A binder for this site on a bacterial RelE/ParE family plasmid stabilization protein has to cover a helical surface that mixes hydrophobic side chains with glutamates, and also meet a neighboring strand. Covering the nonpolar parts risks shutting acidic groups away from water without a partner. All structures and effects on binding described here are computed, not measured.

Target sequence: MKQVVFHPLAEKELIDAAIYYEGQEPDLGEKYLAEVGQAVSFIAQYPEAGFIVRGSLRRLTLPKFPYYLLYRVLGNAQIRVLAVAHHKRRPKYWVDRE

Starting nanobody: QVQLVESGGGLVQPGGSLRLSCAASGSFSRANRFGWYRQAPGEQRESVASMFVGGITIYADSVKGRFTISRDNAKNTVALQMNSLKPEDTAVYYCHALSLRKSGNKDYWGQGTQVTVSS

Predicted complex (target, then binder):
């Protein structure tokens, strides 16, 4: 199983979305975090399951929230999550994240 | 109200190990995220390690493979095991907890514990 590491801006995106959803409905932020956790566990087990965006970049859409994980599979048994992105964010706003 | 208290800081030689602990006291809703942050003199506070409800754990690039965040539910504590310490890890380390609320989130910070890595 590969280790999953988040870009600091991806962690911020995760936190901000959880705050947003909890403000909409009690426990919705917690449900959002649980779904992201399942997705992270899934890509740790199946690193190549996500749709290829470009080169080593892949994305995995969340089933119940309008978000995707943008991630990169690294050669040292590591996966780096570069973004936790809303579907409606400007395309490739994350392009400079390594 | 909730108070967080860090312990386990100190002076250690390069290559050494320390285990930081963060205990929560008082009346406390279950936190949705626990995090460890650090701040060196003249620098901004940075996230080092965090864990979320739902099973997500996150590490800064500078500490991955060397640091491990964990939680002891029986003792209501969160720990940071720090191995292979380097001089650049020298900082004040802060425990942080985030509780989500519909009416607005709550952030809780500890007072900090000094970690110094020097020969």
């Amino acid at each position: 199983m590969k280790q999953v590491v988040f870009h600091p801006l991806a962690e911020k995106e995760l936190i901000d979305a959880a705050i947003y959803y909890e403000g909409q409905e009690p426990d919705l932020g917690e449900k959002y975090l649980a779904e992201v956790g399942q997705a992270v566990s899934f890509i740790a087990q199946y690193p190549e399951a996500g749709f290829i965006v470009r080169g080593s970049l892949r994305r995995l859409t969340l089933p119940k929230f309008p978000y995707y994980l943008l991630y990169r599979v690294l050669g040292n048994a590591q996966i780096r999550v570069l973004a936790v992105a809303h579907h409606k964010r400007r395309p490739k706003y994350w392009v400079d994240r390594e | 109200q909730v108070q967080l208290v860090e312990s386990g800081g100190g002076l250690v030689q390069p290559g050494g190990s320390l285990r930081l602990s963060c205990a929560a006291s008082g009346s406390f809703s279950r936190a949705n995220r626990f995090g460890w942050y650090r701040q060196a003199p003249g620098e901004q506070r940075e996230s080092v390690a965090s864990m979320f409800v739902g099973g997500i754990t996150i590490y800064a690039d500078s500490v991955k493979g060397r640091f491990t965040i964990s939680r002891d539910n029986a003792k209501n504590t969160v720990a940071l095991q720090m191995n292979s310490l380097k001089p650049e890890d020298t900082a004040v380390y802060y425990c942080h907890a985030l509780s989500l609320r519909k009416s607005g989130n709550k952030d809780y910070w500890g007072q900090g514990t000094q970690v110094t890595v020097s020969s």

Residues are numbered sequentially along each chain, not by an antibody scheme. Every mutation is in the binder, and each candidate is built on and compared with the running best, initially the starting nanobody.

The first candidate mutates Ile58 to Asp in CDR2, where the isoleucine rests against target Phe6 and Glu11. Predicted affinity decreases sharply. No reliable binding pose emerges, plausibly because a carboxylate suits neither an aromatic neighbor nor another acid.

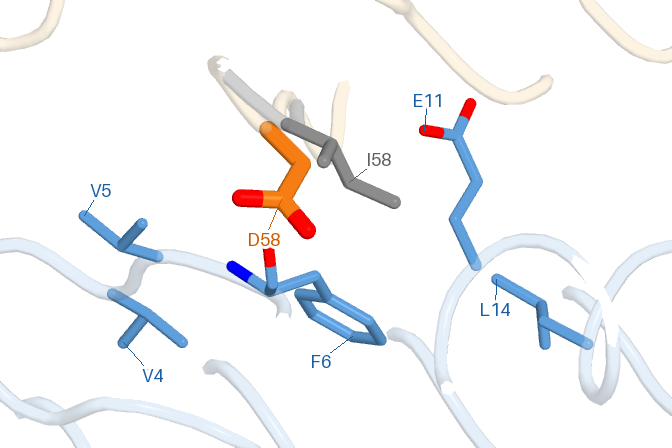
Ile58 to Asp, overlaid on the earlier pose near target Phe6 and Glu11, with the old side chain gray, the new one orange and target residues blue. Only one of the repeated predictions is pictured each time, with dashes for its possible hydrogen bonds; the text counts only contacts that most of the models share.

Ser50 to Tyr is paired with Leu100 to Asp. The CDR2 serine hydrogen-bonds to target Glu11, while the CDR3 leucine lies against target Ala18, Ile19 and Glu22. The candidate underperforms in silico. The binder adopts a different pose, with Tyr50 on target Ile19 and Asp100 lacking a stable partner. Losing the serine's bond or bringing an acid toward target Glu22 could each contribute.

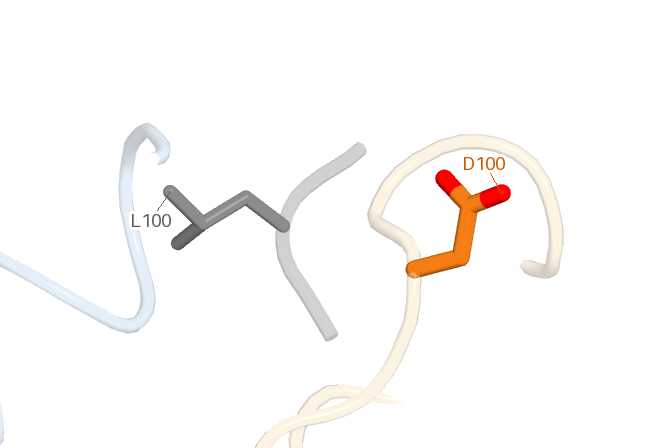
Leu100 to Asp, with the old binder overlaid on the new pose and no target residue near enough to draw.

Another candidate combines Thr57 to Trp, at a CDR2 position that grazes target Val4, with Leu100 to Tyr on the Ala18, Ile19 and Glu22 patch. Predicted binding is greatly reduced. Trp57 finds no lasting contact, while Tyr100 keeps the leucine's partners. Binder Ile56 gains target Leu33 as Val53 loses it, and binder Lys102 loses its hydrogen bond to the target Gly23 backbone, suggesting that the loops sit differently.

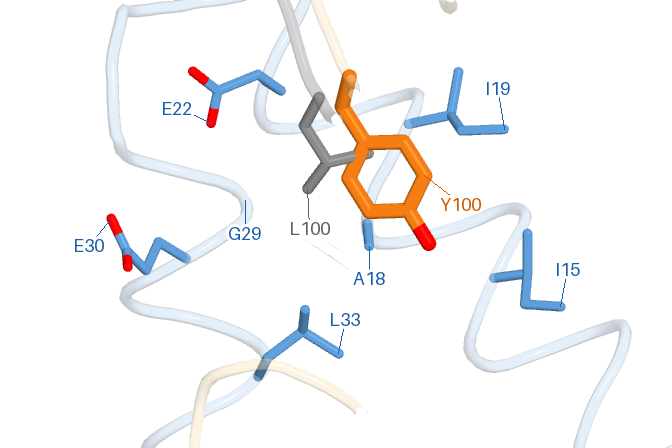
Leu100 to Tyr beside target Ala18, Ile19 and Glu22.

In CDR1, Arg33 forms a salt bridge with target Glu11 and leans on Ile15. Mutating Arg33 to Thr is predicted to diminish binding severely. The complex has no dependable pose, probably because threonine has neither the charge nor the reach to pair with the glutamate.

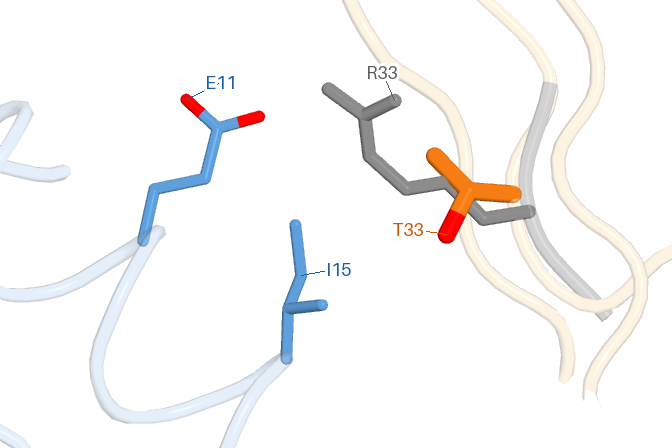
Arg33 to Thr with target Glu11 and Ile15.

Leu100 to Tyr is then tested alone, again replacing the contact with target Ala18, Ile19 and Glu22. This candidate is predicted to bind far more weakly. With no convincing pose, it shows that the tyrosine can cause a large loss without Trp57. A rigid, hydroxyl-bearing ring may fit this patch less well than leucine.

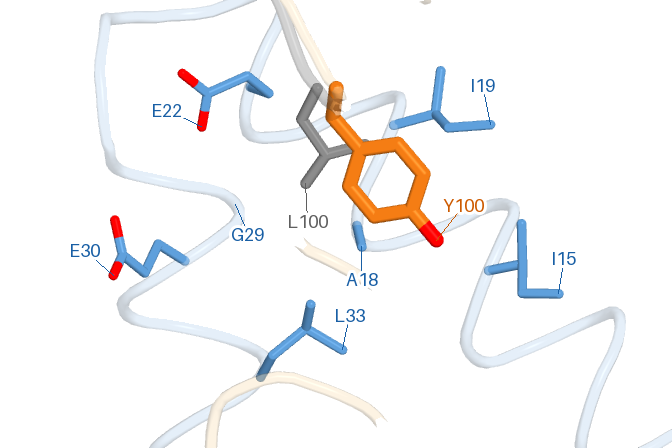
Leu100 to Tyr as a single mutation, near target Ala18, Ile19 and Glu22.

Ile56 to Leu and Ile58 to Ala are introduced together in CDR2. Ile56 contacts target Phe6, Leu14, Val36 and Gly37, and Ile58 contacts Phe6 and Glu11. Predicted affinity increases, and the candidate becomes the running best. Leu56 lies on target Gly37 and Val40, while Ala58 keeps Phe6. Binder Ser47 gains a hydrogen bond to target Glu11, and binder Tyr59 now meets target Gln3 and bonds backbone to backbone with Val4. Less bulk may let CDR2 approach the strand, although neither mutation can be credited alone.

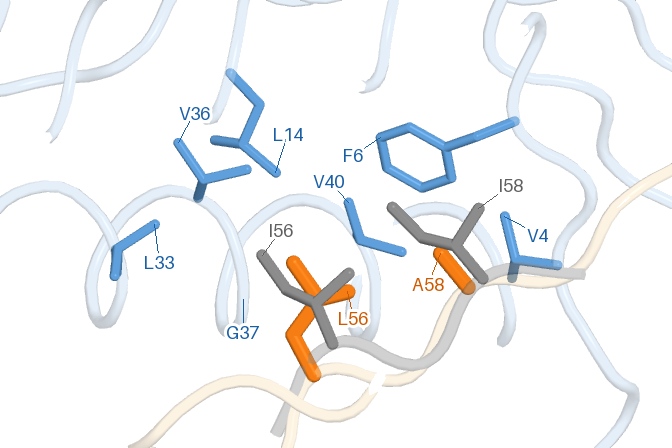
Ile56 to Leu and Ile58 to Ala among target Phe6, Leu14, Val36, Gly37 and Val40.

In CDR3, Leu98 to Lys accompanies Leu100 to Trp. Leu98 only brushes target Ile15, and Leu100 now covers target Gly29 as well as Ala18, Ile19 and Glu22. Predicted binding is reduced. Lys98 settles against Ile15 and Trp100 keeps all but Gly29, yet the hydrogen bonds from binder Ser47 to target Glu11 and binder Lys102 to target Gly23 disappear. The new side chains may displace the loop.

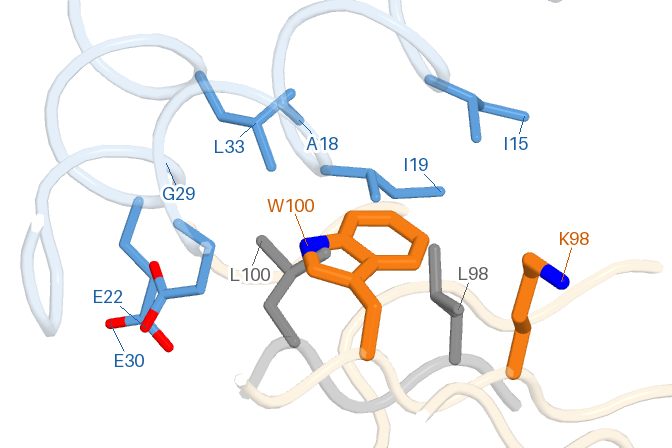
Leu98 to Lys and Leu100 to Trp near target Ile15, Ala18, Ile19 and Glu22.

Arg33 to Ala replaces the side chain that pairs with target Glu11 and touches Ile15. The candidate underperforms by a wide margin in silico. Alanine makes no persistent contact, and binder Lys102 lets go of target Gly23 and Pro26. Together with the threonine result, this suggests that the arginine helps position the wider interface.

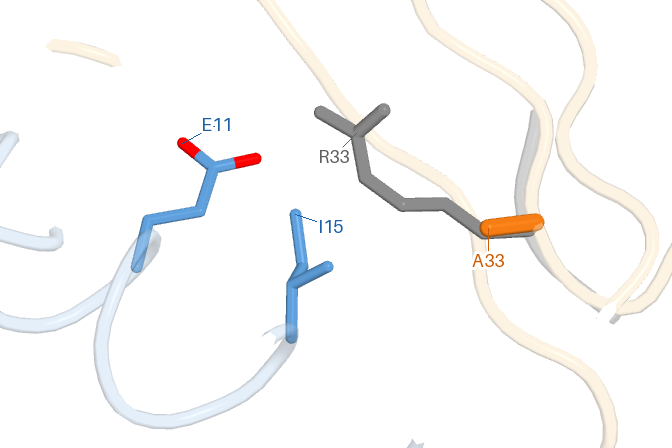
Arg33 to Ala with target Glu11 and Ile15.

The next candidate carries Ser50 to Asn and Tyr59 to Ile. Ser50 bonds to target Glu11, while Tyr59 rests on target Gln3 and makes backbone hydrogen bonds with Val4 and Phe6. Predicted affinity decreases steeply. Asn50 scarcely reaches Glu11, binder Ser47 loses its bond there, and Ile59 merely skims target Gln3 and Val5. Both the glutamate's network and the strand pairing appear disrupted, with each mutation's share unresolved.

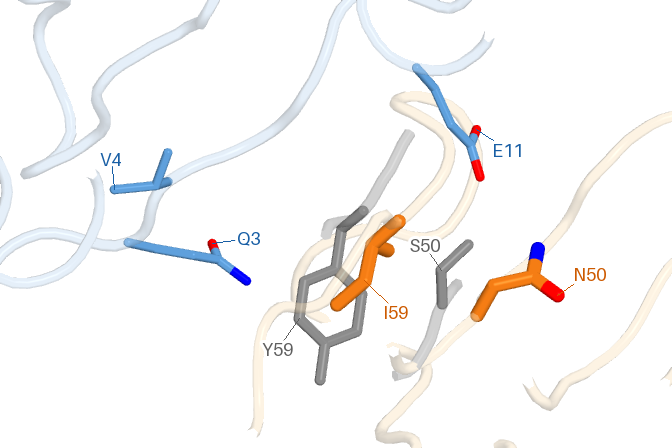
Ser50 to Asn and Tyr59 to Ile near target Gln3, Val4 and Glu11.

Leu98 to Pro and Leu100 to Pro alter the marginal contact with target Ile15 and the broader one with Ala18, Ile19, Glu22 and Gly29. The pair is predicted to diminish binding drastically. No credible pose is found. Proline restricts the backbone and lacks an amide hydrogen, so CDR3 may be distorted as well as deprived of its leucines.

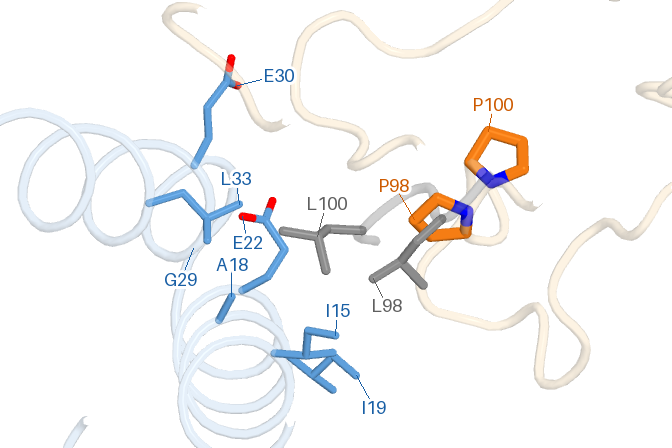
Leu98 to Pro and Leu100 to Pro, overlaid on the earlier pose near target Ile15, Ala18, Ile19 and Glu22.

Asn32 to Ser changes a CDR1 residue that sits at the edge of contact with target Glu30 and Leu33. This candidate is predicted to bind more tightly and takes over as the running best. Ser32 nestles against Glu30 and hydrogen-bonds to it, and binder Leu56 picks up target Phe6. The short hydroxyl side chain seems better placed for the carboxylate than the longer amide.

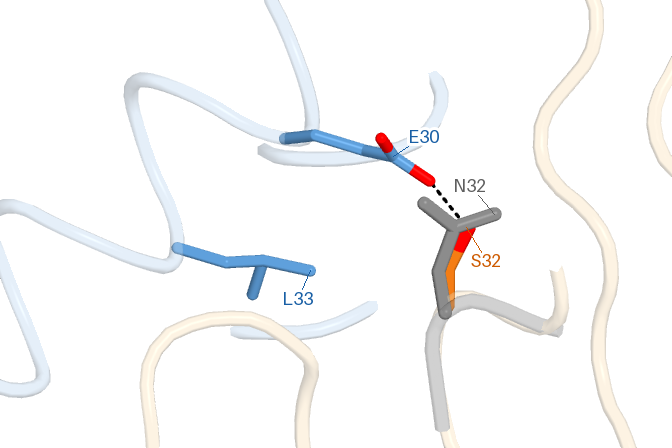
Asn32 to Ser beside target Glu30 and Leu33.

Arg33 to Lys and Ser50 to Tyr change the salt-bridging and hydrogen-bonding partners of target Glu11 together. Predicted binding is strongly reduced. Lys33 retains the salt bridge and target Ile15, and Tyr50 bonds to Glu11, but binder Tyr59 loses its backbone bond to target Phe6 and binder Thr68 its bond to target Gln3. The glutamate's partners may need a particular geometry for the strand contacts to hold.

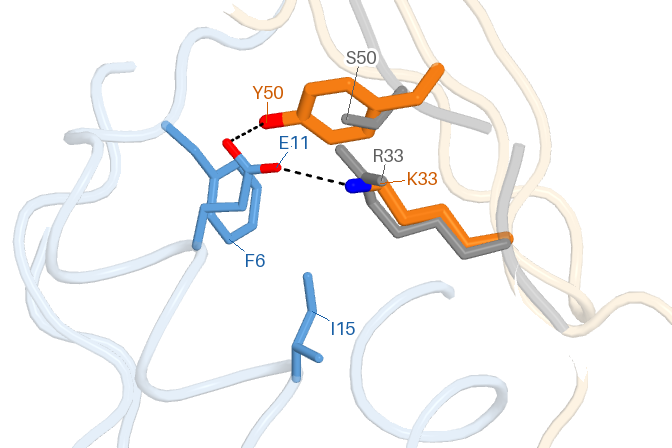
Arg33 to Lys and Ser50 to Tyr with target Phe6, Glu11 and Ile15.

Phe52 to Tyr adds a hydroxyl to the CDR2 ring lying on target Leu14, Ile15 and Leu33. The candidate outperforms the running best in silico and replaces it. Tyr52 preserves these contacts and also touches and hydrogen-bonds to target Glu11. The gain probably comes from giving the carboxylate another donor at no cost in hydrophobic packing.

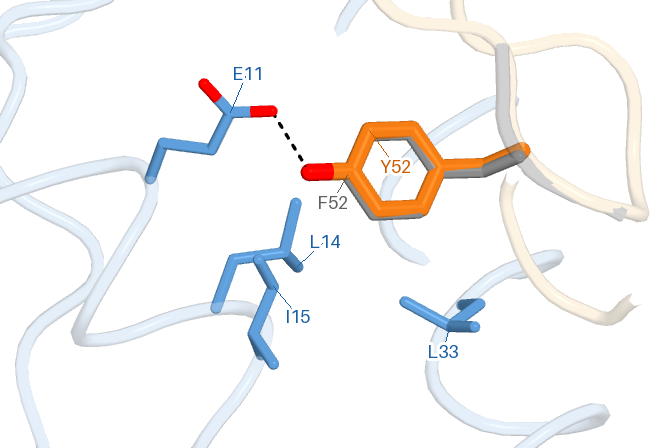
Phe52 to Tyr among target Glu11, Leu14, Ile15 and Leu33.

Val53 to Ile and Gly54 to Leu enlarge adjacent CDR2 residues, the first set against target Glu30 and Leu33, the second hardly touching Ala34. Predicted affinity decreases. Ile53 keeps the same partners and Leu54 reaches Ala34, but binder Leu56 loses target Phe6. Added bulk, or the loss of glycine's flexibility, may shift the loop.

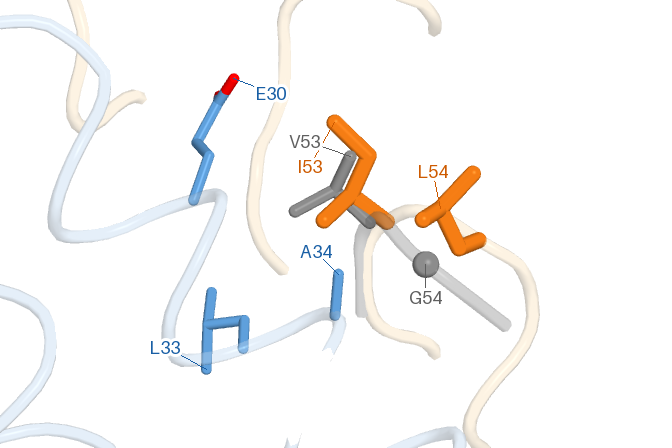
Val53 to Ile and Gly54 to Leu near target Glu30, Leu33 and Ala34.

Tyr59 to Leu replaces the ring on target Gln3, at the position whose backbone pairs with target Val4 and Phe6. The mutation is predicted to diminish binding. Leu59 retains all these interactions, so the contacts do not explain the loss.

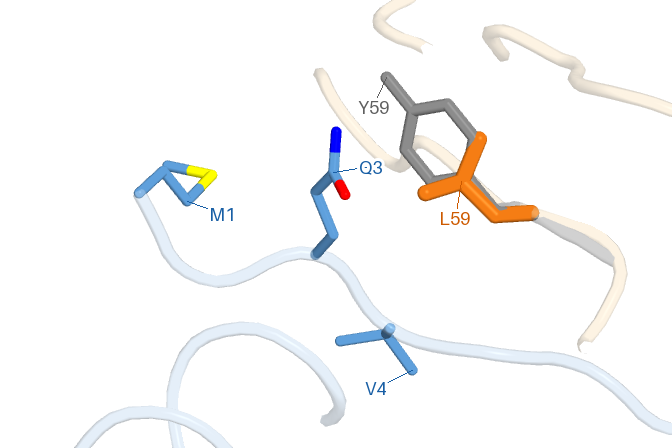
Tyr59 to Leu beside target Met1, Gln3 and Val4.

Leu100 to His puts an imidazole in place of the side chain covering target Ala18, Ile19, Glu22 and Gly29. The candidate is predicted to bind much more weakly. It yields no trustworthy pose, consistent with a patch that prefers leucine's nonpolar character and shape.

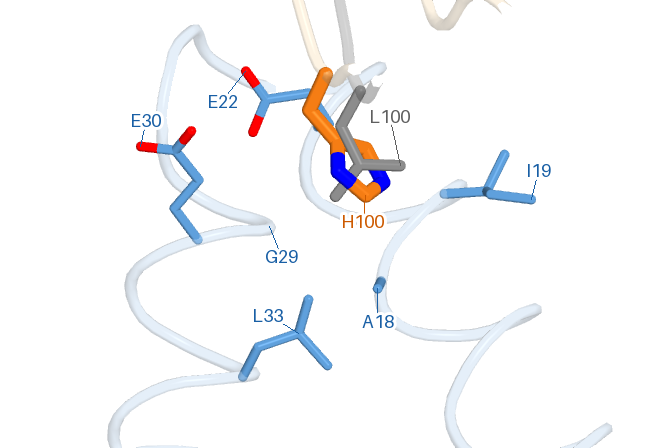
Leu100 to His near target Ala18, Ile19, Glu22 and Gly29.

The best design overall carries Asn32 to Ser, Phe52 to Tyr, Ile56 to Leu and Ile58 to Ala. Its predicted binding is greatly improved over the start, and its interface is modelled with confidence.

Final sequence: QVQLVESGGGLVQPGGSLRLSCAASGSFSRASRFGWYRQAPGEQRESVASMYVGGLTAYADSVKGRFTISRDNAKNTVALQMNSLKPEDTAVYYCHALSLRKSGNKDYWGQGTQVTVSS

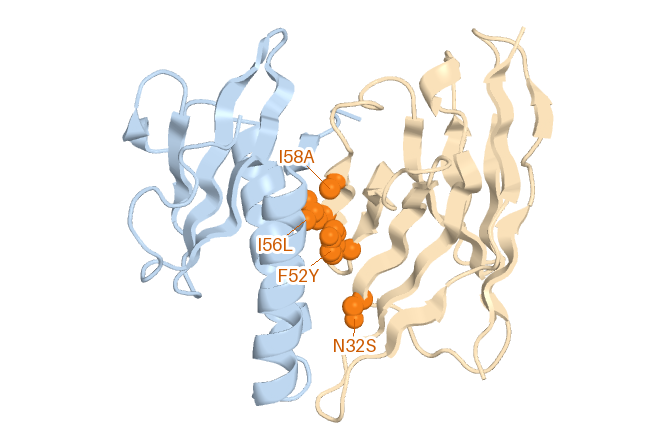
The whole final complex, with the target pale blue, the binder pale orange and side chains that differ from the start as orange spheres.

The predictions favor a binder that surrounds target Glu11 with a long cation, Arg33, and hydroxyl donors at Ser47, Ser50 and Tyr52, and that offers target Glu30 the small hydroxyl of Ser32. Nonpolar contact comes from the Tyr52 ring on target Leu14, Ile15 and Leu33, from Val53 on Leu33, and from Leu56 with a compact Ala58 around target Phe6. Tyrosine is preferred at binder position 59, which pairs with the target strand beside framework hydrogen bonds to target Gln3. In CDR3, leucine remains the favored residue at position 100, against target Ala18 and Ile19, while Lys102 bonds to the target Gly23 backbone.

The predictions disfavor an acid at binder position 58, short uncharged residues at 33, leucine at 59, and tyrosine or histidine at 100. With less certainty, since they were tested only in combination, they also argue against larger residues at 50, 53 and 54, lysine at 33, and aspartate, tryptophan or proline at 100.